The starting design was a nanobody that sat against the DAC domain of DisA, the DNA integrity scanning protein of Mycobacterium tuberculosis, using its framework as well as its CDR loops.

Target sequence: RPTLREAVARLAPGTGLRDGLERILRGRTGALIVLGHDENVEAICDGGFSLDVRYAATRLRELCKMDGAVVLSTDGSRIVRANVQLVPDPSIPTDESGTRHRSAERAAIQTGYPVISVSHSMNIVTVYVRGERHVLTDS

Starting nanobody: EVQLVESGGGLVQPGGSLTLSCAASGFTFSSYIMAWYRQAPGKKRELVAFIASSGFAFYMDSVKGRFTISRDNAKNSVYLQMNSLRAEDTAVYYCAAQYKATRKTSWGQGTLVTVSS

Backbone model:
Amino acid sequence: RPTLREAVARLAPGTGLRDGLERILRGRTGALIVLGHDENVEAICDGGFSLDVRYAATRLRELCKMDGAVVLSTDGSRIVRANVQLVPDPSIPTDESGTRHRSAERAAIQTGYPVISVSHSMNIVTVYVRGERHVLTDS
Amino acid sequence: EVQLVESGGGLVQPGGSLTLSCAASGFTFSSYIMAWYRQAPGKKRELVAFIASSGFAFYMDSVKGRFTISRDNAKNSVYLQMNSLRAEDTAVYYCAAQYKATRKTSWGQGTLVTVSS
Repeated sequence: RPTLREAVARLAPGTGLRDGLERILRGRTGALIVLGHDENVEAICDGGFSLDVRYAATRLRELCKMDGAVVLSTDGSRIVRANVQLVPDPSIPTDESGTRHRSAERAAIQTGYPVISVSHSMNIVTVYVRGERHVLTDS
Repeated sequence: EVQLVESGGGLVQPGGSLTLSCAASGFTFSSYIMAWYRQAPGKKRELVAFIASSGFAFYMDSVKGRFTISRDNAKNSVYLQMNSLRAEDTAVYYCAAQYKATRKTSWGQGTLVTVSS
């Protein structure tokens, strides 16, 4: 189960995931992305599509244009879900005010995997890991 | 009330081509993401491709480059052009409509595609 530091390292400039996030920001769409997949993640996914495609930054950008969340495999090499509603336990406490940010924080706490929230309106990327958060504001 | 009727299935040789059609009725077509799924004997039903009302199309790796999904919003129809068919493409193909607001999926009854010598 990754630490916040390990999760943020996966978003370093030059990584495929960073490229995908930058494309999402340029496309002026929001996003909700889970960086891992197992039975605990499946338990909070409702509806949407089950995929098994190789990760590409362009694919991530296009799939995030749909509502809902995208789920990557734990090693990040595959996209495994798209257009899912994340339904984490609502009793998990969160200080976040926006629906997307609240869902992301709760999902990260409940599953133990990093969850990324992209806010188009605020032009920020936030990473949630096990009750910690990190905001990426660098373009 | 959502009705999806597939057509165009049949027997085709490896390397051949086939076009599947799906006529949709009973709903506002632009509110749905349209998709093709397939189910081979003894296998789970799997996504093949989907297409949003905007025309954005997405393909599973097993079919990308060989299959083309398209939709005609005026005719409430979705199509799957299948080229370079292989034996592993043999399956019942289902048209599916996912309502964007609820993500609930409605299914057609399927059309059989057999790829065999």

Every structure and binding verdict here came from computation, with no experiment behind it. Numbering is sequential along each chain and follows no antibody scheme.

The binder's Ile33 (CDR1), Leu47 (framework) and Phe50 (CDR2) gathered around target Phe49, with Phe50 also reaching target Leu63 and Met66. In CDR2, Phe56 lay on target Glu62, and Phe58 covered target Leu51, Val53, Arg59 and Leu63. Framework Met60 extended this patch, while Asp61 formed a salt bridge with target Arg59. From CDR3, Gln98 and Arg103 both hydrogen-bonded to target Asn83.

Round 1 combined Ala52→Met in CDR2 with Arg103→Lys and Thr105→Asn in CDR3, and came out ahead in the prediction, becoming the running best. Where alanine had made no lasting contact, the longer Met52 reached target Met66, a good nonpolar match. Lys103 exchanged arginine's hydrogen bonds to target Asn83 for a backbone bond to target Gly48, while position 105 stayed unengaged. This round alone could not apportion the gain.

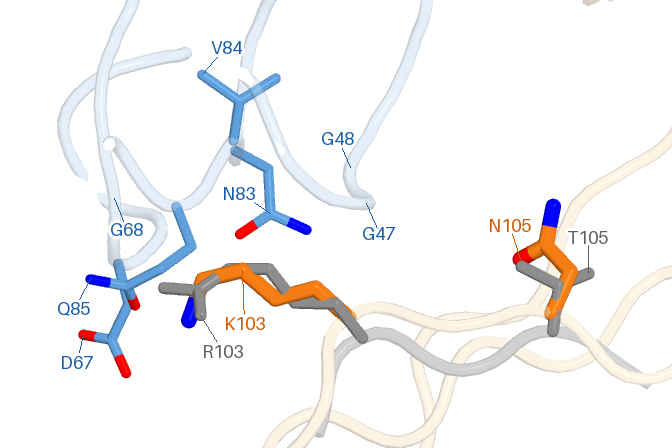
Arg103→Lys and Thr105→Asn are shown with target Gly48, Asp67 and Asn83, with old side chains gray, new ones orange and target residues blue. Throughout, dashed lines are the polar contacts of just the one model drawn; the text counts only contacts that most of the models share.

Round 2 reverted Lys103→Arg, and predicted affinity held about level, so lysine stayed. Arginine recovered its hydrogen bonds to target Asn83 and kept the backbone bond, but binder Lys104 lost a salt bridge to target Asp46. The earlier gain therefore probably came from Met52, Asn105 or both.

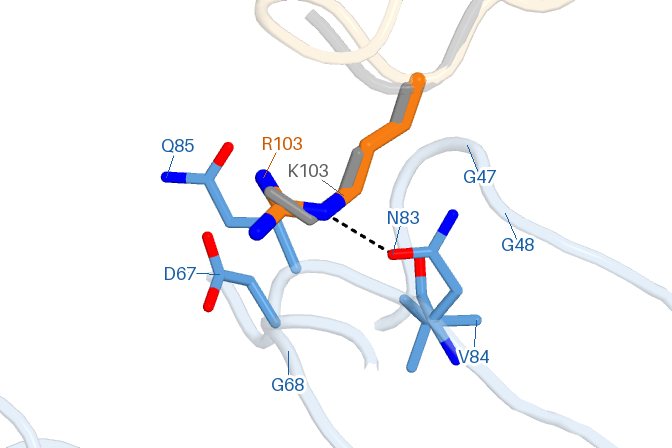
Lys103→Arg is shown with target Gly48, Asp67 and Asn83.

With Gln98→Val in round 3, predicted affinity fell sharply. Valine still touched target Phe49, but its side chain could not hydrogen-bond to target Asn83. The pose shifted, taking binder Ile33 off target Phe49, which suggested that the amide helped hold the nanobody in register.

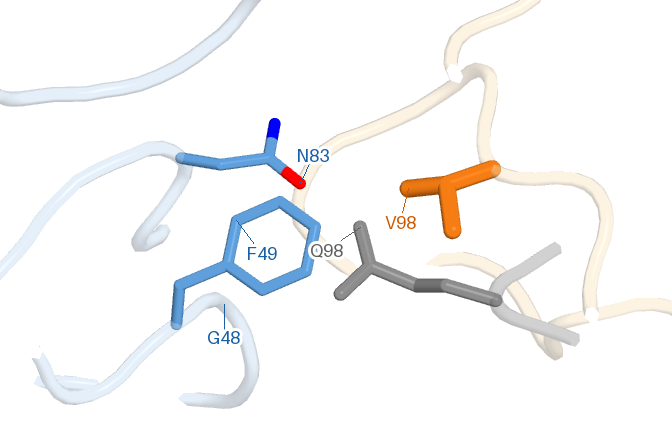
Gln98→Val is shown with target Gly48, Phe49 and Asn83.

Phe56→Tyr, in round 4, was predicted to be tolerated, without displacing the running best. The ring left target Glu62 to lie against and hydrogen-bond with target Lys65, apparently an even trade.

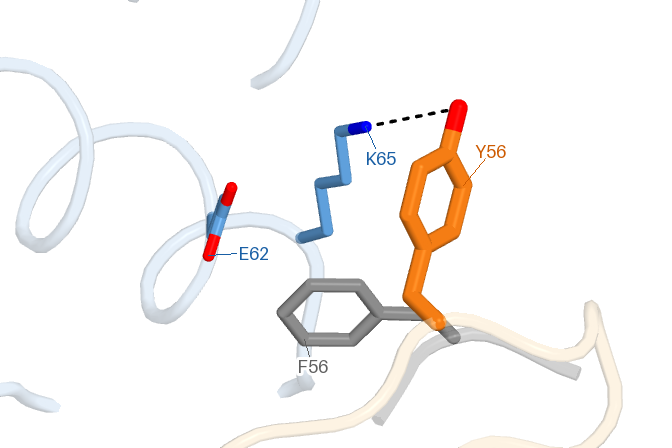
Phe56→Tyr is shown with target Glu62 and Lys65.

Round 5 tried Phe56→Ser, which was inferior by the score. Serine hydrogen-bonded to target Glu62, perhaps too little to replace the ring's broad contact in this design. CDR3 also rearranged, with Ala101 taking over from Lys103 the backbone bond to target Gly48, so the cost may not have been local.

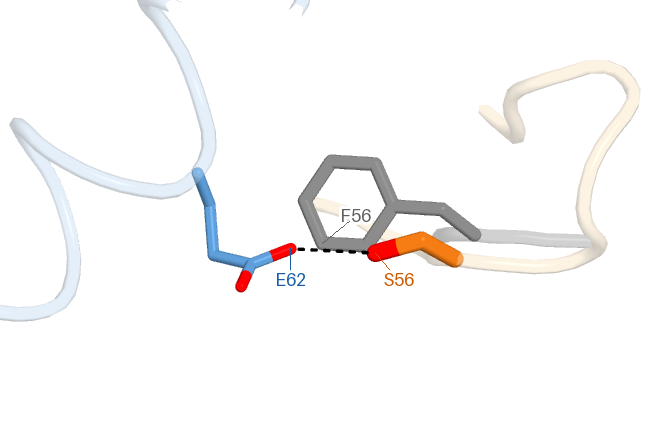
Phe56→Ser is shown with target Glu62.

In round 6, Met52→Ala, Gln98→Glu and Lys103→Arg together came out behind in the prediction. Ala52 no longer reached target Met66, and Glu98, though shaped like glutamine, lost the hydrogen bond to target Asn83. Since arginine alone had been neutral, these losses were the likelier causes.

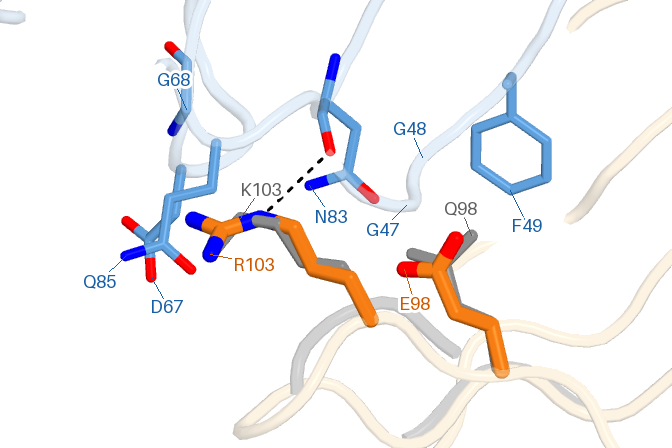
Lys103→Arg and Gln98→Glu are shown with target Phe49, Asp67 and Asn83.

Round 7 introduced Phe58→Trp, Gln98→Ile and Lys103→His, a set predicted to be severely damaging. The binder could not be placed reliably, so its new contacts were unknown. Loss of the amide at 98 and crowding by a larger ring at 58 were both plausible explanations.

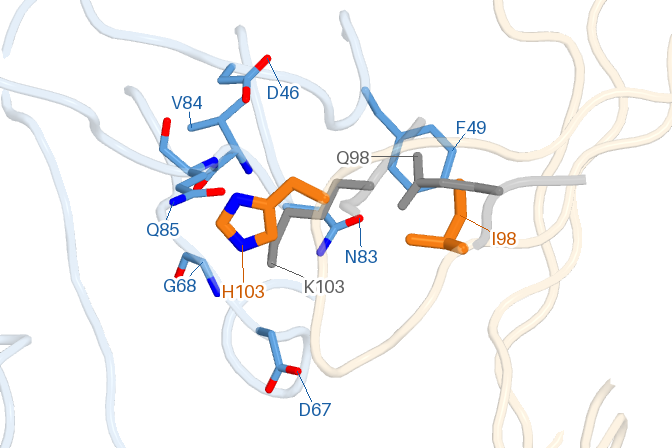
Lys103→His and Gln98→Ile are shown with target Phe49, Asp67 and Asn83.

Round 8 made Gln98→Asn, and predicted affinity rose, giving a new running best. Asparagine, a methylene shorter, preserved both the contact with target Phe49 and the hydrogen bond to target Asn83, while binder Phe56 gained contact with target Lys65. The shorter amide may have been easier to hold in place, although the contacts themselves did little to explain the gain.

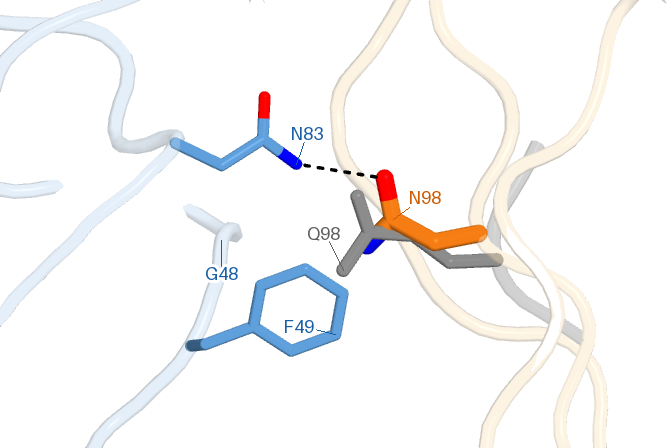
Gln98→Asn is shown with target Gly48, Phe49 and Asn83.

Lys103→Arg returned in round 9 and scored about level with the running best, which was retained. Arginine made a salt bridge to target Asp67 and a hydrogen bond to target Asn83, while binder Met52 and Phe56 drew away from target Lys65. Richer polar bonding thus brought no net predicted benefit.

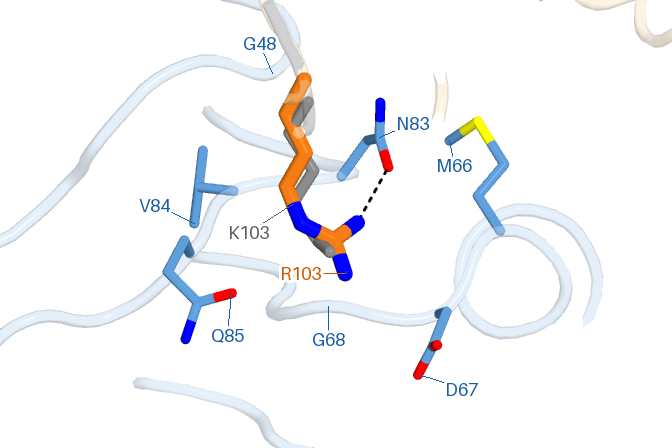
Lys103→Arg is shown with target Asp67, Asn83 and Gln85.

Round 10 brought together Met52→Tyr, Phe58→Val and Lys103→Ala, and was far inferior by the score. No dependable binding mode emerged. Valine would cover less of target Val53, Arg59 and Leu63 than the ring had, and alanine would lack lysine's reach along target Asn83 to Gln85, but neither effect could be separated from that of Tyr52.

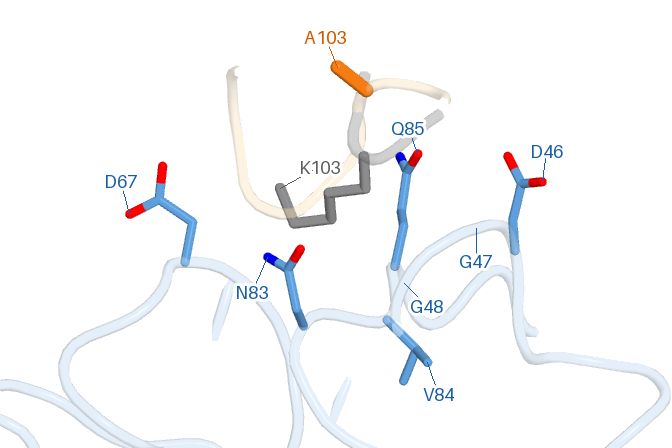
Lys103→Ala is shown with target Gly47, Asn83 and Gln85.

In round 11, Lys103→His was predicted to be tolerated, leaving the running best unchanged. Histidine kept the backbone bond to target Gly48 and added hydrogen bonds to target Asn83. A long cationic chain therefore seemed dispensable here, and histidine was probably not the main problem in round 7.

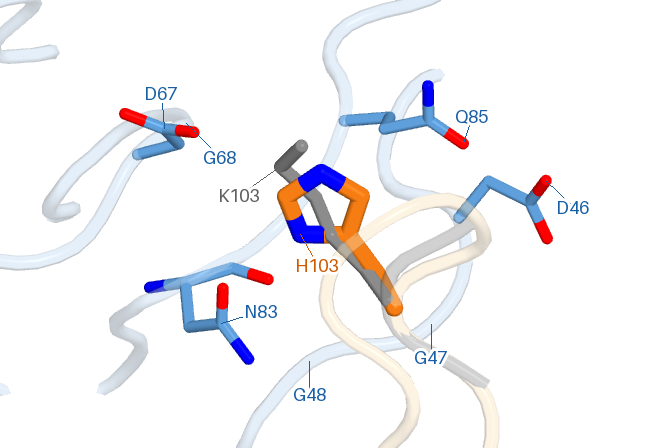
Lys103→His is shown with target Gly48, Asp67 and Asn83.

Phe50→Tyr, Asn98→Leu and Lys103→Gln, in round 12, came out far behind in the prediction. The placement was too uncertain to read contacts from. Leucine removed the amide that had bonded to target Asn83, and tyrosine may have pushed a hydroxyl among the nonpolar target residues Phe49, Leu63 and Met66.

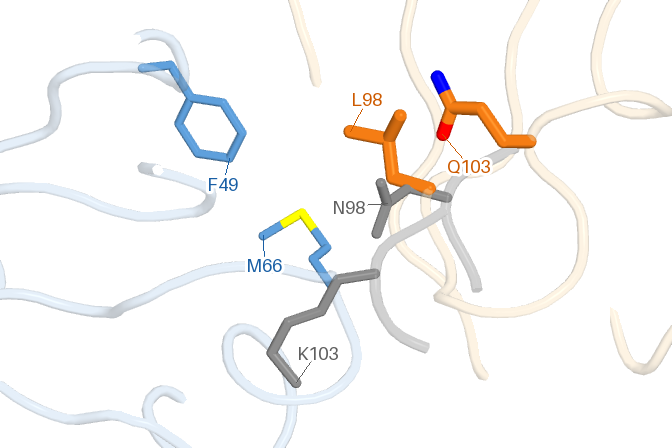
Lys103→Gln and Asn98→Leu are shown with target Phe49 and Met66, the old binder superimposed on the new pose.

Round 13 revisited Phe56→Tyr, and predicted affinity was essentially unchanged, so phenylalanine remained. This time tyrosine rested on target Glu62 and lost target Lys65. The hydrogen bond seen in round 4 was evidently not a fixed feature of this mutation.

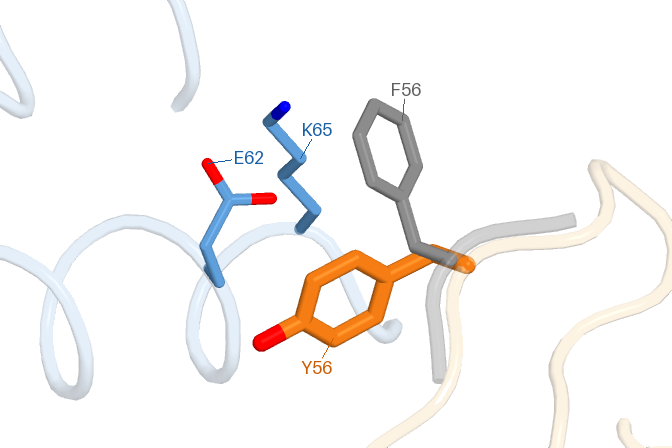
Phe56→Tyr is shown with target Glu62 and Lys65.

Under Ile33→Leu, Met52→Asp and Phe56→Glu in round 14, predicted affinity fell steeply. No trustworthy complex was obtained. The original side chains had together covered target Phe49, Glu62, Lys65 and Met66; carboxylates would suit the methionine poorly and might repel the glutamate, though the altered branching at binder position 33 could also have mattered.

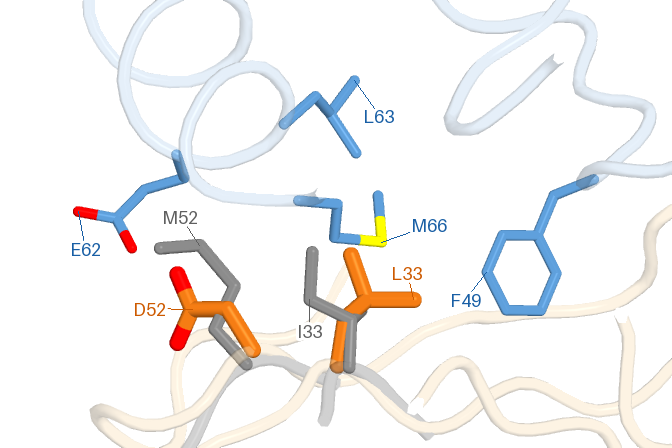
Ile33→Leu and Met52→Asp are shown with target Phe49, Glu62 and Met66, the old binder superimposed on the new pose.

Round 15 tested Asn105→Phe, which was predicted to be tolerated but was not carried forward. Asparagine had only grazed target Phe49, whereas the ring settled against target Gly48 and Phe49. Losses elsewhere, including the contact of binder Phe58 with target Arg59, may have offset the added packing.

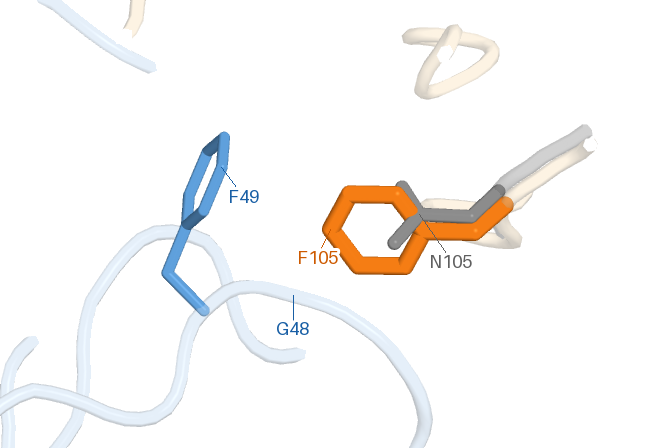
Asn105→Phe is shown with target Gly48 and Phe49.

Round 16, with Met52→Pro, Asn98→Gln and Lys103→Arg, came out slightly behind in the prediction. Proline still touched target Met66 but not Lys65, and both new CDR3 residues hydrogen-bonded to target Asn83. The small cost was consistent with undoing round 8 while preserving the main contacts, although proline's share was unknown.

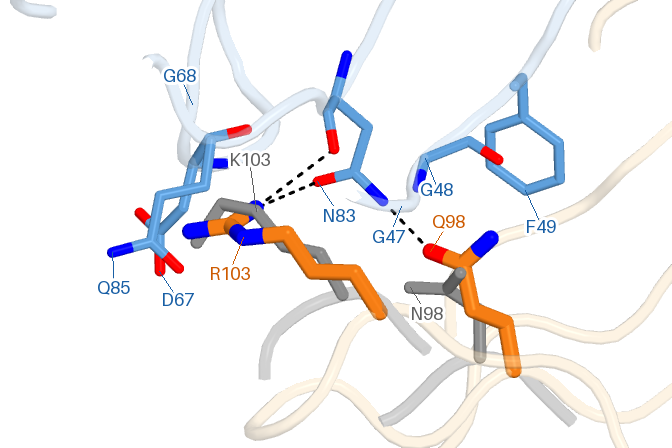
Lys103→Arg and Asn98→Gln are shown with target Gly48, Phe49 and Asn83.

In round 17, Asn98→Thr, Lys103→Tyr and Lys104→Tyr were jointly predicted to be highly damaging. Thr98 merely brushed target Phe49 and Asn83, Tyr103 found no stable partner, and Tyr104 gave up the salt bridge with target Asp46 to lie on target Phe49. CDR3 had shed its polar anchors together, which probably explained the size of the fall.

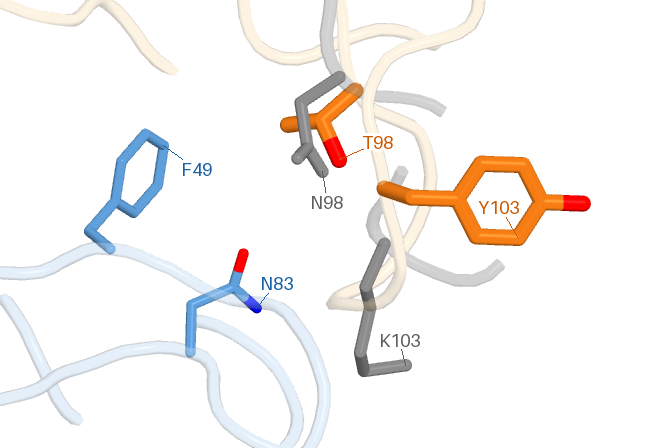
Lys103→Tyr and Asn98→Thr are shown with target Phe49 and Asn83, the old binder superimposed on the new pose.

Asn105→Asp, in round 18, was far inferior by the score. The residue itself lost only a glancing contact with target Phe49, too little to explain the result, although CDR2 contacts also shifted. One possibility was that a negative charge was unwelcome in a loop that approached target Asp46 and Asp67.

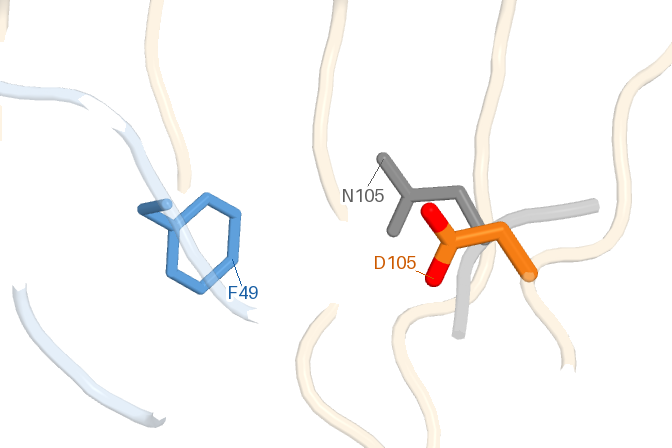
Asn105→Asp is shown with target Phe49.

Round 19 combined Thr28→Ile in CDR1 with Phe56→Ser and Ala57→Pro in CDR2, was predicted to be advantageous, and became the running best. The contacts did not explain why: positions 28 and 57 had no persistent target partner before or after, and Ser56 only skimmed target Glu62 and Lys65, where the ring had rested. Proline may have stiffened CDR2 in a useful shape, but no mutation was isolated in this background, and serine alone had come out behind in round 5.

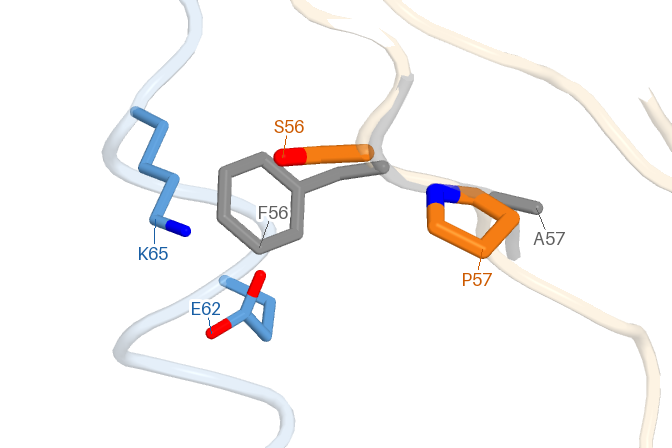
Phe56→Ser and Ala57→Pro are shown with target Glu62 and Lys65.

The design from round 19 was the best overall, far ahead of the start in the prediction and with a confidently modelled interface. It carried Thr28→Ile, Ala52→Met, Phe56→Ser, Ala57→Pro, Gln98→Asn, Arg103→Lys and Thr105→Asn.

Final nanobody: EVQLVESGGGLVQPGGSLTLSCAASGFIFSSYIMAWYRQAPGKKRELVAFIMSSGSPFYMDSVKGRFTISRDNAKNSVYLQMNSLRAEDTAVYYCAANYKATKKNSWGQGTLVTVSS

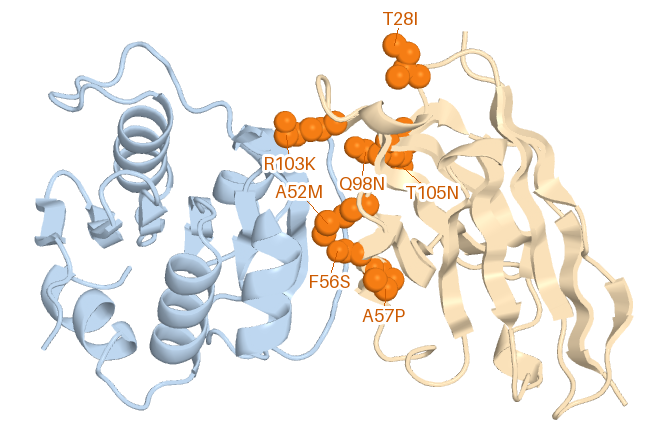
The whole final complex is shown with the target pale blue, the binder pale orange and the side chains that differ from the start as orange spheres.

Taken together, the predictions favored a binder that covered target Phe49, Leu51, Val53, Leu63 and Met66 with nonpolar side chains, supplied here by Ile33, Leu47, Phe50, Met52, Phe58 and Met60, with binder Asp61 pairing with target Arg59 alongside. Support for these positions came from contacts and combined mutations, since none was changed alone. The clearest preference was for an amide at binder position 98 that could hydrogen-bond to target Asn83, with asparagine ahead of glutamine. Position 103 accepted lysine, arginine or histidine, each able to keep the backbone bond to target Gly48, and Lys104 complemented target Asp46. Position 56 accepted phenylalanine or tyrosine, while serine came out ahead only in a design that also had Ile28, Pro57 and Asn98. The predictions argued against valine at 98 and aspartate at 105, and against combinations that removed the amide at 98, made CDR2 acidic, altered the rings at 50 or 58, or stripped CDR3 of its polar anchors.